# Reshaping a nanobody against a Marinobacter DUF4376 protein

The target is a DUF4376 domain-containing protein from Marinobacter, and the sequence used here may represent just one of its domains.

Target sequence: MKRSLQLNPDNRPATWAQIRERRDAHETAPIATAFGTFDCDPRSDARMAGSIELFDSLPTLQEGKLIWKRADNSFIQLTKAELEQVYAEVKTNRAARGAILHVKAEQFRQMSPAPTPAQLADLSFWLEE

The binder is a 123-residue nanobody, numbered sequentially along its chain rather than by an antibody scheme.

Starting nanobody: QVQLVESGGGLAQAGGSLRLSCAASGRTDSIDTMAWFRQPPGKEREFVAAGVFKVGSTYYADSVKGRFTISRDNAKNTVYLQMNSLKPEDTAVYYCAATDWVGALLPSEYDYWGQGTQVTVSS

In silico complex, binder last:
């Protein structure tokens, strides 16, 4: 068994708790859509769902549009149909990515040594085939 | 950490005008939207007007379009509601509200609220 108490903390194999924590953090990373990249944390999800539900009873900009703020802080004007498409893409792509993340977390749990926290911080590391 | 104080309410005659002010203080640089809501007697709070001033866009309830104008004076950090052609149904407590978000214009989406100012329009 190789053991070194001199390893930099960032180079030590991650614990299961660290793997789970990073998995959960990556589950809510922004999602690309046809209309740009949008936040998908629980508050952003609730705001988007509520706006769609009540869209017809809310005032809108010209031509039935609302302003939405994208993950890069840019603004876009969206119709109800466009907002519905964004929401559908966000939910679908988040679910698909989440499934990959959960499978990868279990694979990392079984590795010896497990990946380091620095490797786990990189979302693309999780999404490799 | 944002405080909003309304002023300018009072009594007006039908067909008259009033101008409401909302002075904002505190951490206002994070605010994306400022809005006016109103609560008529015995009714729920309803949307009146909003400004997304970073992009120069404004929204109005259908009942006030063409009569009310929302505007901002950046030098005074103050938002106004110019109310023209007032009607008795405009009688309400008017509230200023602010949020660090854009999108749906629901009361639940606003984080900061003023105390309200009474507007009464007599026939």
């Amino acid at each position: 068994m190789k053991r070194s108490l001199q390893l930099n903390p960032d180079n030590r194999p991650a614990t299961w708790a660290q793997i789970r924590e990073r998995r959960d953090a990556h589950e809510t990373a922004p999602i690309a859509t046809a209309f740009g990249t949008f936040d998908c944390d629980p508050r952003s999800d609730a705001r988007m769902a509520g706006s769609i539900e009540l869209f017809d009873s809310l005032p809108t900009l010209q031509e039935g549009k609302l302003i939405w703020k994208r993950a890069d802080n840019s603004f876009i004007q969206l119709t109800k149909a466009e907002l519905e498409q964004v929401y559908a893409e966000v939910k679908t792509n988040r679910a698909a990515r989440g499934a990959i993340l959960h499978v990868k977390a279990e694979q990392f749990r079984q590795m010896s040594p497990a990946p380091t926290p620095a490797q786990l911080a990189d979302l693309s590391f999780w999404l490799e085939e | 950490q944002v405080q909003l104080v309304e002023s300018g309410g009072g009594l007006a005659q039908a067909g008259g005008s009033l101008r409401l002010s909302c002075a904002a203080s505190g951490r206002t640089d994070s605010i994306d939207t400022m809005a006016w809501f109103r609560q008529p007697p015995g009714k729920e709070r309803e949307f009146v007007a909003a400004g997304v001033f970073k992009v120069g866009s404004t929204y109005y309830a259908d009942s006030v379009k063409g009569r009310f104008t929302i505007s901002r004076d950046n030098a005074k950090n103050t938002v106004y509601l110019q109310m023209n052609s007032l009607k008795p149904e405009d009688t309400a407590v008017y509230y200023c509200a602010a949020t660090d978000w854009v999108g749906a214009l629901l009361p639940s989406e606003y984080d900061y609220w003023g105390q309200g100012t009474q507007v009464t329009v007599s026939s």

The target's site spans helical residues R43, R47 and S51, a loop around P59 and T60, and strands carrying L66 through K69 and F75. Initially, the nanobody's D32 pairs with target K69, its D100 and E109 with R47, and its D111 with R43, while hydrophobic side chains cover the surface between.

All structures and effects described here come from computation, not experiment. Each mutant is built on the best design so far, the working design, and compared with it.

## A104W

What does tryptophan do at CDR3 position 104? A104W is predicted to leave binding about the same. Alanine rests against target S51, whereas the indole reaches L58, T60 and L66. Meanwhile, binder L106 loses target L54, so the gains may be offset. Alanine stays.

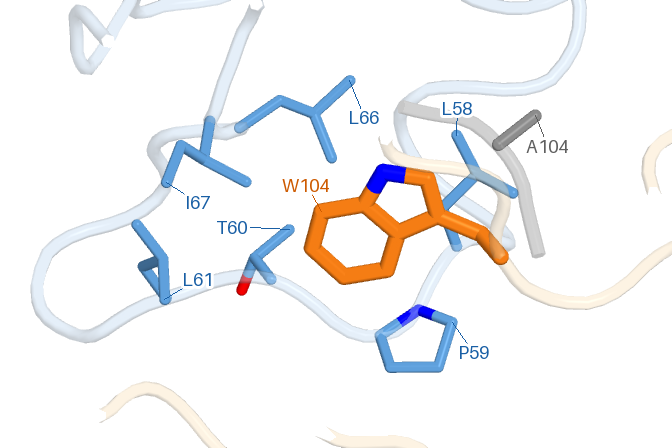
A104W near target L58, T60 and L66, with the old binder laid onto the new pose, the old side chain gray, the new one orange and target residues blue. These views use one predicted model apiece and draw its polar contacts as dashes; the text counts only contacts that most of the models share.

## D32E, Y59L and D100Q

How do these replacements, one in each CDR, fare together? They are predicted to diminish binding and are dropped. Originally, binder D32 and D100 form salt bridges, and Y59 lies against target T60 and L61 while hydrogen-bonding to the I67 backbone. The mutant cannot be placed reliably, so the cause is unresolved.

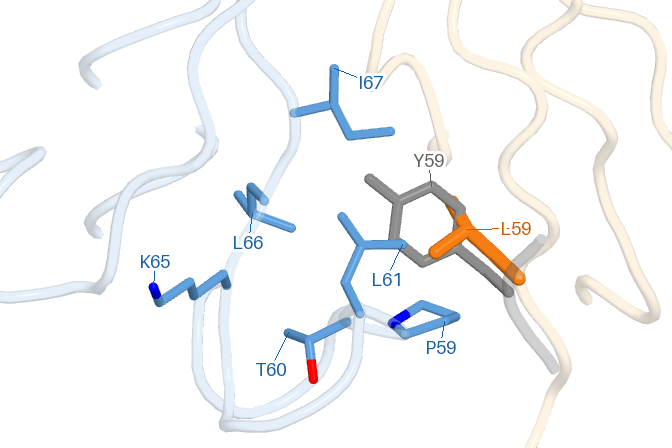
Y59L with target P59, T60, L61 and I67.

## S57I

What about isoleucine at CDR2 position 57? S57I is predicted to be harmless but no help. Serine only grazes target L61 and I67, and the greasier isoleucine settles against both. Binder E109 loses its salt bridge to target R47, however, perhaps cancelling the benefit. Serine remains.

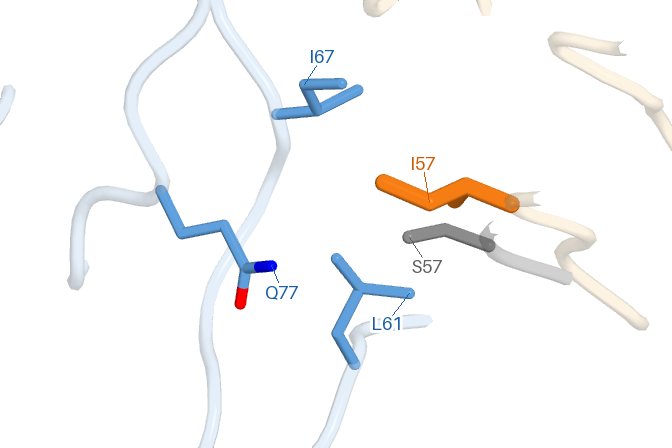
S57I beside target L61, I67 and Q77.

## A104F

How does phenylalanine compare with alanine at 104? A104F makes little predicted difference and is not kept. The ring retains alanine's contact with target S51 and adds G50. With tryptophan also neutral, this position seems to tolerate bulk without rewarding it.

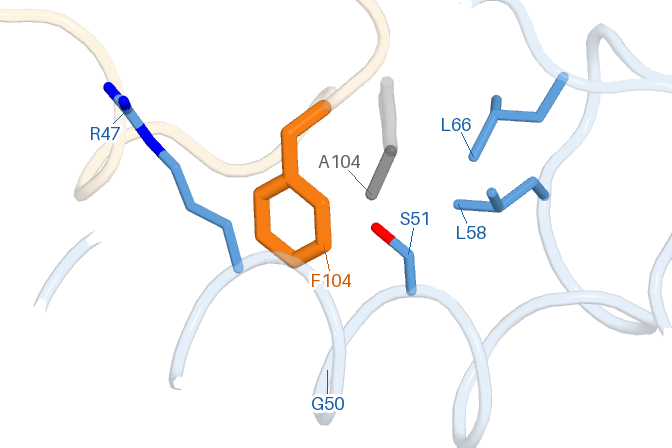
A104F near target G50 and S51.

## V52F, A104G and L106I

What follows from enlarging position 52 while changing 104 and 106? The combination is predicted to be harmful and is discarded. Binder V52 has no consistent target contact beforehand, while A104 touches target S51 and L106 touches L54. Glycine could loosen CDR3, but without a dependable pose that is speculation.

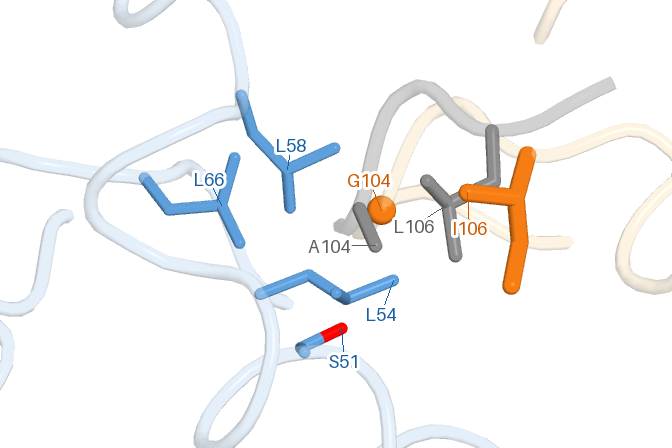
A104G and L106I with target S51, L54, L58 and L66.

## W101F

What happens with a smaller aromatic at CDR3 position 101? W101F is predicted to boost binding. Tryptophan lies against target R47 and W68, whereas phenylalanine sits against R43 and R47. Aromatic faces suit arginine's flat, charged end, and the smaller ring may fit this helix more comfortably. The mutant becomes the working design.

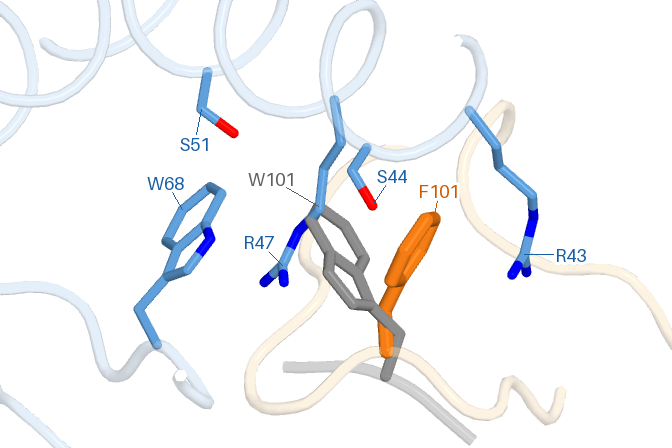
W101F among target R43, R47 and W68.

## V55F, F101W and D111E

How does tryptophan at 101 do alongside V55F and D111E? This mutant is predicted to diminish binding and is set aside. In CDR2, F55 extends valine's contact with target F75 to I67 and Q77. But W101 trades target R43 for W68, E111 loses aspartate's salt bridge to R43, and target R47 loses its bonds to binder E109 and the backbone at 102 and 103. The polar losses plausibly outweigh the extra packing.

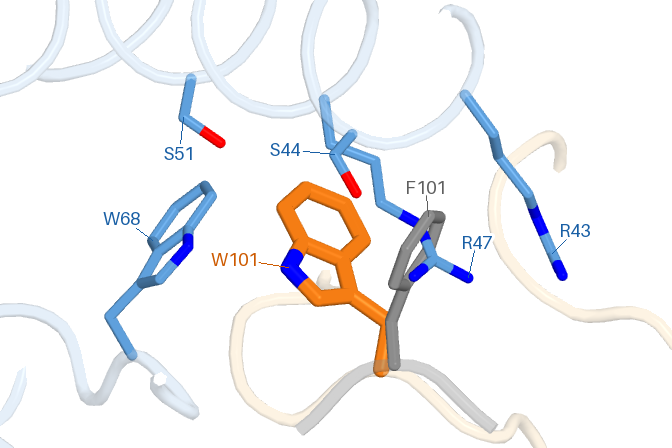
F101W with target R43, R47 and W68.

## S57Q, Y59W and D100E

What if positions 57, 59 and 100 all grow? The set is predicted to be harmful and is not adopted. In the working design, binder S57 makes only glancing contact, Y59 covers target P59 through L61 and bonds to the I67 backbone, and D100 now pairs with R43. Larger side chains might upset that fit, though no trustworthy pose emerges to show it.

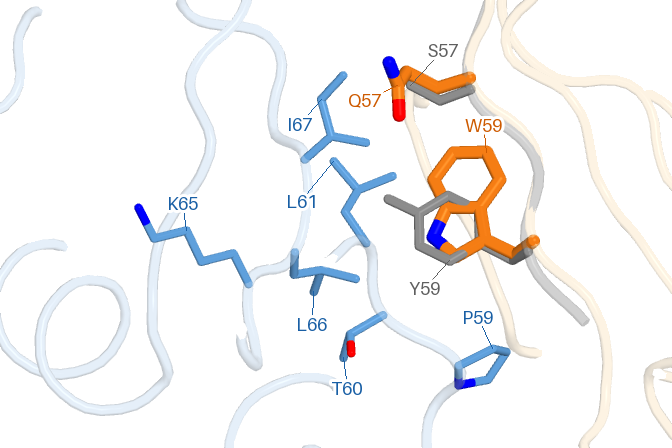
Y59W and S57Q near target P59, T60, L61 and I67.

## D100L, G103L and L105Y

How does CDR3 respond to these bulkier, uncharged residues? Binding is predicted to diminish sharply, and the mutant is dropped. Beforehand, binder D100 pairs with target R43, the G103 backbone bonds to R47, and L105 touches L58 and P59. Leucine cannot form a salt bridge, but the mutant's placement is too uncertain to blame any one replacement.

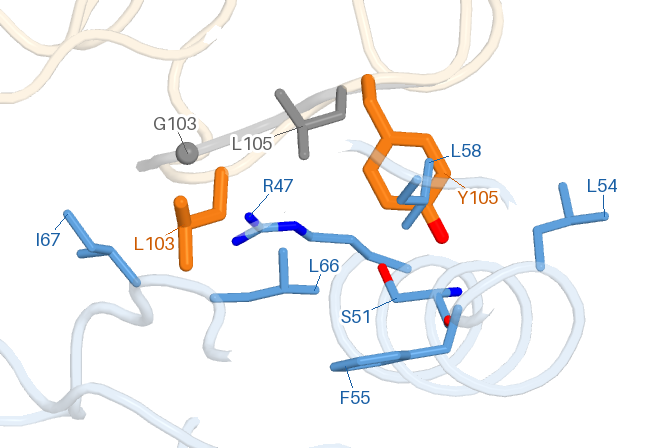
L105Y and G103L, laid onto the earlier design's pose, near target R47, L54, L58 and L66.

## S57R, G103N and E109D

What do these polar replacements do in CDR2 and CDR3? Together they are predicted to boost binding greatly, and the pose shifts. Where serine scarcely reached the target, R57 hydrogen-bonds to Q62 and lies along I67. Glycine's backbone bond to target R47 gives way to N103 bonding with T60 and the I67 backbone while resting on L66. Asparagine's amide can both donate and accept hydrogen bonds, which suits such partners.

The shorter D109 gives up glutamate's salt bridge to target R47, which now pairs with binder D100. Binder Y59 loses its bond to target I67, and framework F47 leaves target P59. The new hydrogen bonds may drive the gain, but no replacement is tested alone. All three enter the working design.

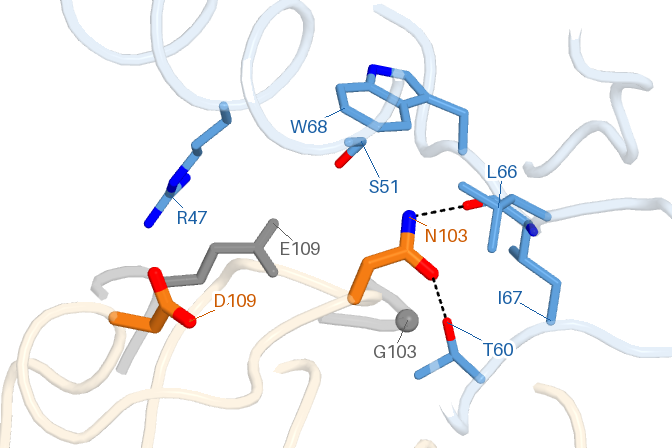
G103N and E109D with target R47, T60, L66 and I67.

## Y110F

Does the hydroxyl at CDR3 position 110 matter? Y110F is predicted to be harmless, with no gain either. Neither ring touches the target consistently, which probably explains the indifference. Tyrosine stays.

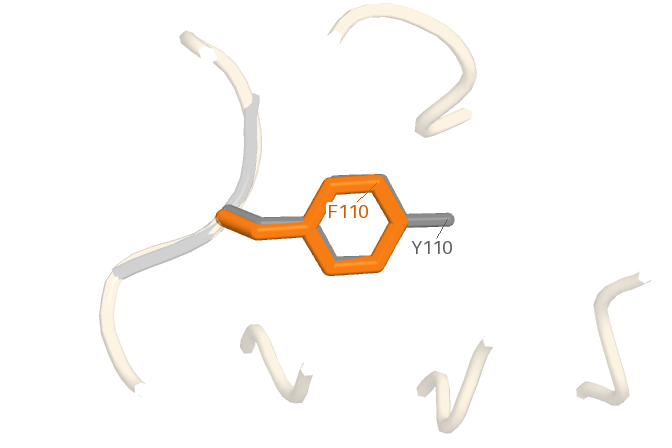
Y110F, with no target residue close enough to draw.

## F101D

How does an acid do at position 101? F101D is predicted to be very harmful. In the current pose, phenylalanine lies against target R47 and W68. Aspartate might seem a natural partner for arginine, yet the mutant finds no convincing pose. The ring's broad surface apparently matters more than a complementary charge, and it stays.

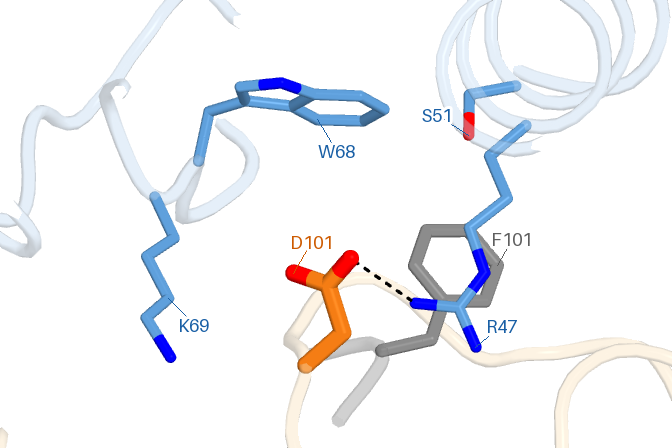
F101D near target R47, W68 and K69.

## Y59V, D100S and V102A

What comes of shrinking these side chains together? A steep drop in binding is predicted, so none is kept. Binder Y59 had covered target P59 and T60, D100 had paired with R47, and V102 had brushed the strands around W68. Lost surface and lost charge could both contribute, but there is no reliable pose to inspect.

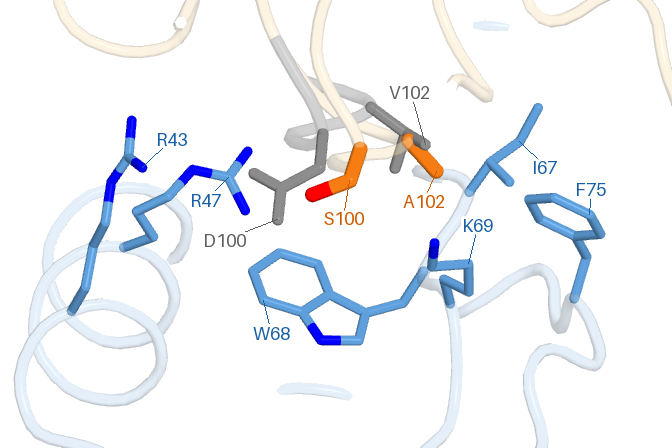
V102A and D100S with target R47, I67, W68 and K69.

## R57F, F101W and N103G

How does phenylalanine at 57 fare with the original residues at 101 and 103? The mutant is predicted to diminish binding severely and is discarded. F57 touches target T60, Q62 and I67 but cannot make arginine's hydrogen bond. W101 keeps target R47 but loses W68, and G103 forfeits asparagine's bonds to T60 and I67. This supports a role for those hydrogen bonds, although tryptophan may share the blame.

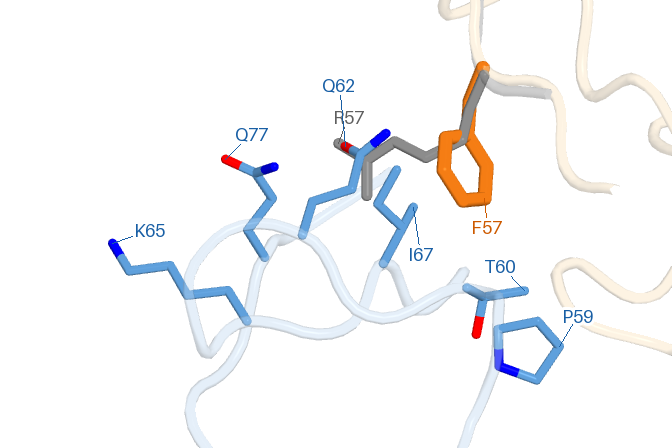
R57F beside target T60, Q62 and I67.

## L106R

What does a positive charge do at CDR3 position 106? Predicted binding hardly moves with L106R. Leucine no longer contacts the target steadily in this pose, and neither does arginine, so the charge probably has little to act on. Leucine remains.

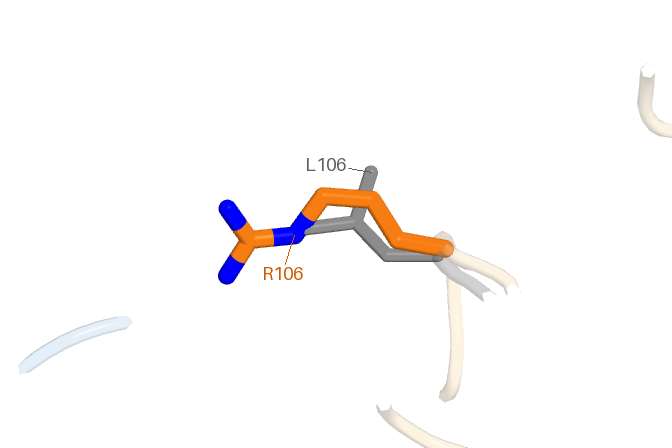
L106R, with no target residue near enough to show.

## Y59R

And arginine at CDR2 position 59? Y59R is predicted to be harmless without being helpful. Tyrosine covers target P59 and T60, while arginine keeps only P59. Binder N103 engages T60 more fully, possibly compensating. Tyrosine is retained, though its ring appears dispensable in this pose.

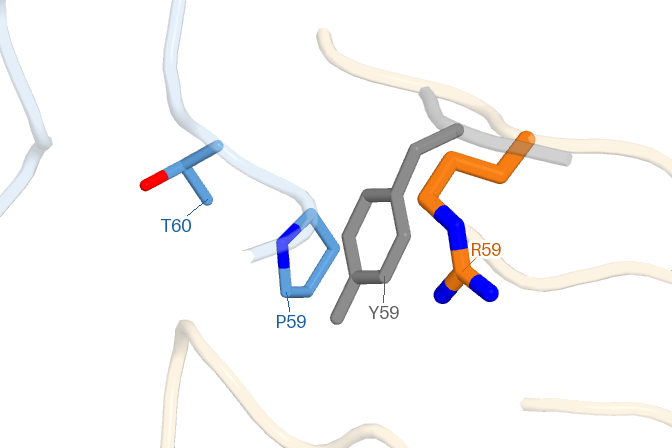
Y59R next to target P59 and T60.

## D100E, F101S and D111V

What happens when CDR3 positions 100, 101 and 111 change at once? The result is predicted to be strongly harmful and is not kept. Binder D100 and D111 had paired with target R47 and R43, with F101 against R47 and W68. No credible pose results. Losing the ring echoes F101D, but the altered acids may matter too.

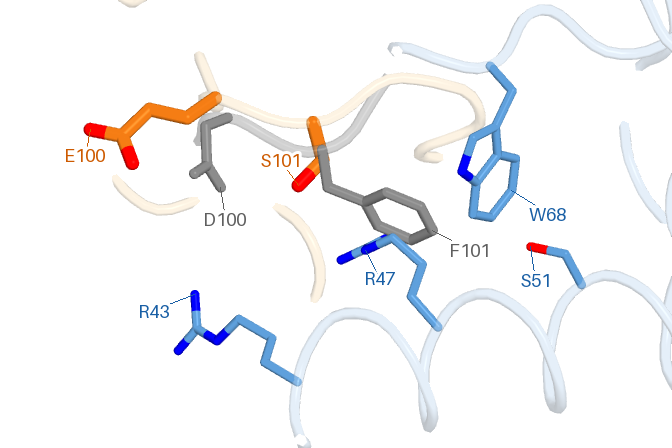
F101S and D100E with target R43, R47 and W68.

## K54R, Y59M and D100V

How do two CDR2 replacements combine with valine at 100? They are predicted to diminish binding substantially and are dropped. R54 keeps lysine's contact with target F75 and bonds to the N73 backbone, but sits near the like-charged K69. M59 retains target P59 and loses T60. V100 makes a backbone bond to target K69 but lacks aspartate's salt bridge to R47. Poorer charge matching is a plausible cause.

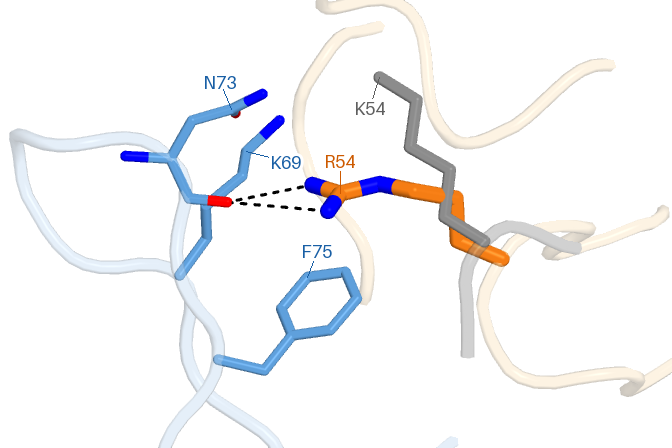
K54R near target K69, N73 and F75.

## What this target wants from a binder

The best design overall carries S57R, W101F, G103N and E109D. It is predicted to bind far better than the starting nanobody, with moderate confidence in the modelled interface.

Final nanobody: QVQLVESGGGLAQAGGSLRLSCAASGRTDSIDTMAWFRQPPGKEREFVAAGVFKVGRTYYADSVKGRFTISRDNAKNTVYLQMNSLKPEDTAVYYCAATDFVNALLPSDYDYWGQGTQVTVSS

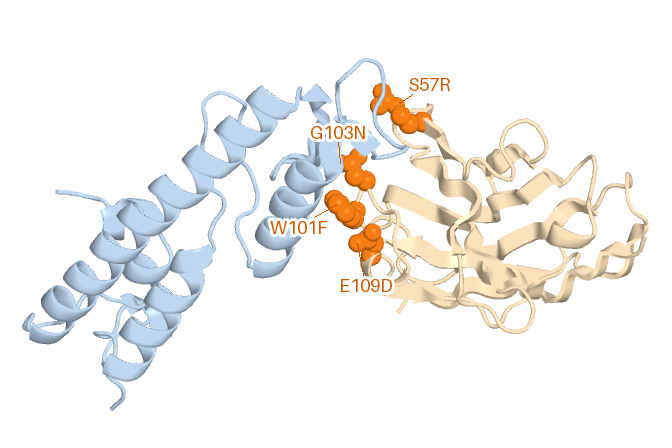
The whole final complex, with the target pale blue, the binder pale orange and side chains that differ from the start as orange spheres.

The predictions favor a compact aromatic at binder position 101, against target R47 and W68. Phenylalanine beats tryptophan there and far outdoes aspartate. They also favor hydrogen-bonding side chains along the target's loop and strand: R57 reaching Q62, and N103 reaching T60 and the I67 backbone. That pair arrives together with D109, so the credit is shared.

Binder aspartates 32, 100 and 111 meet target K69, R47 and R43. Every mutant replacing one of them fares worse, though always with other changes present. Nonpolar contact completes the interface, with binder K54 and V55 against target F75, and Y59 and L105 against target P59.

The predictions argue against removing the ring at 101, disturbing those aspartates, or stripping the hydrogen-bonding groups from 57 and 103. Extra bulk at 104 offers no predicted gain in the starting design, and neither do the replacements tried at 106 and 110 once the pose has shifted.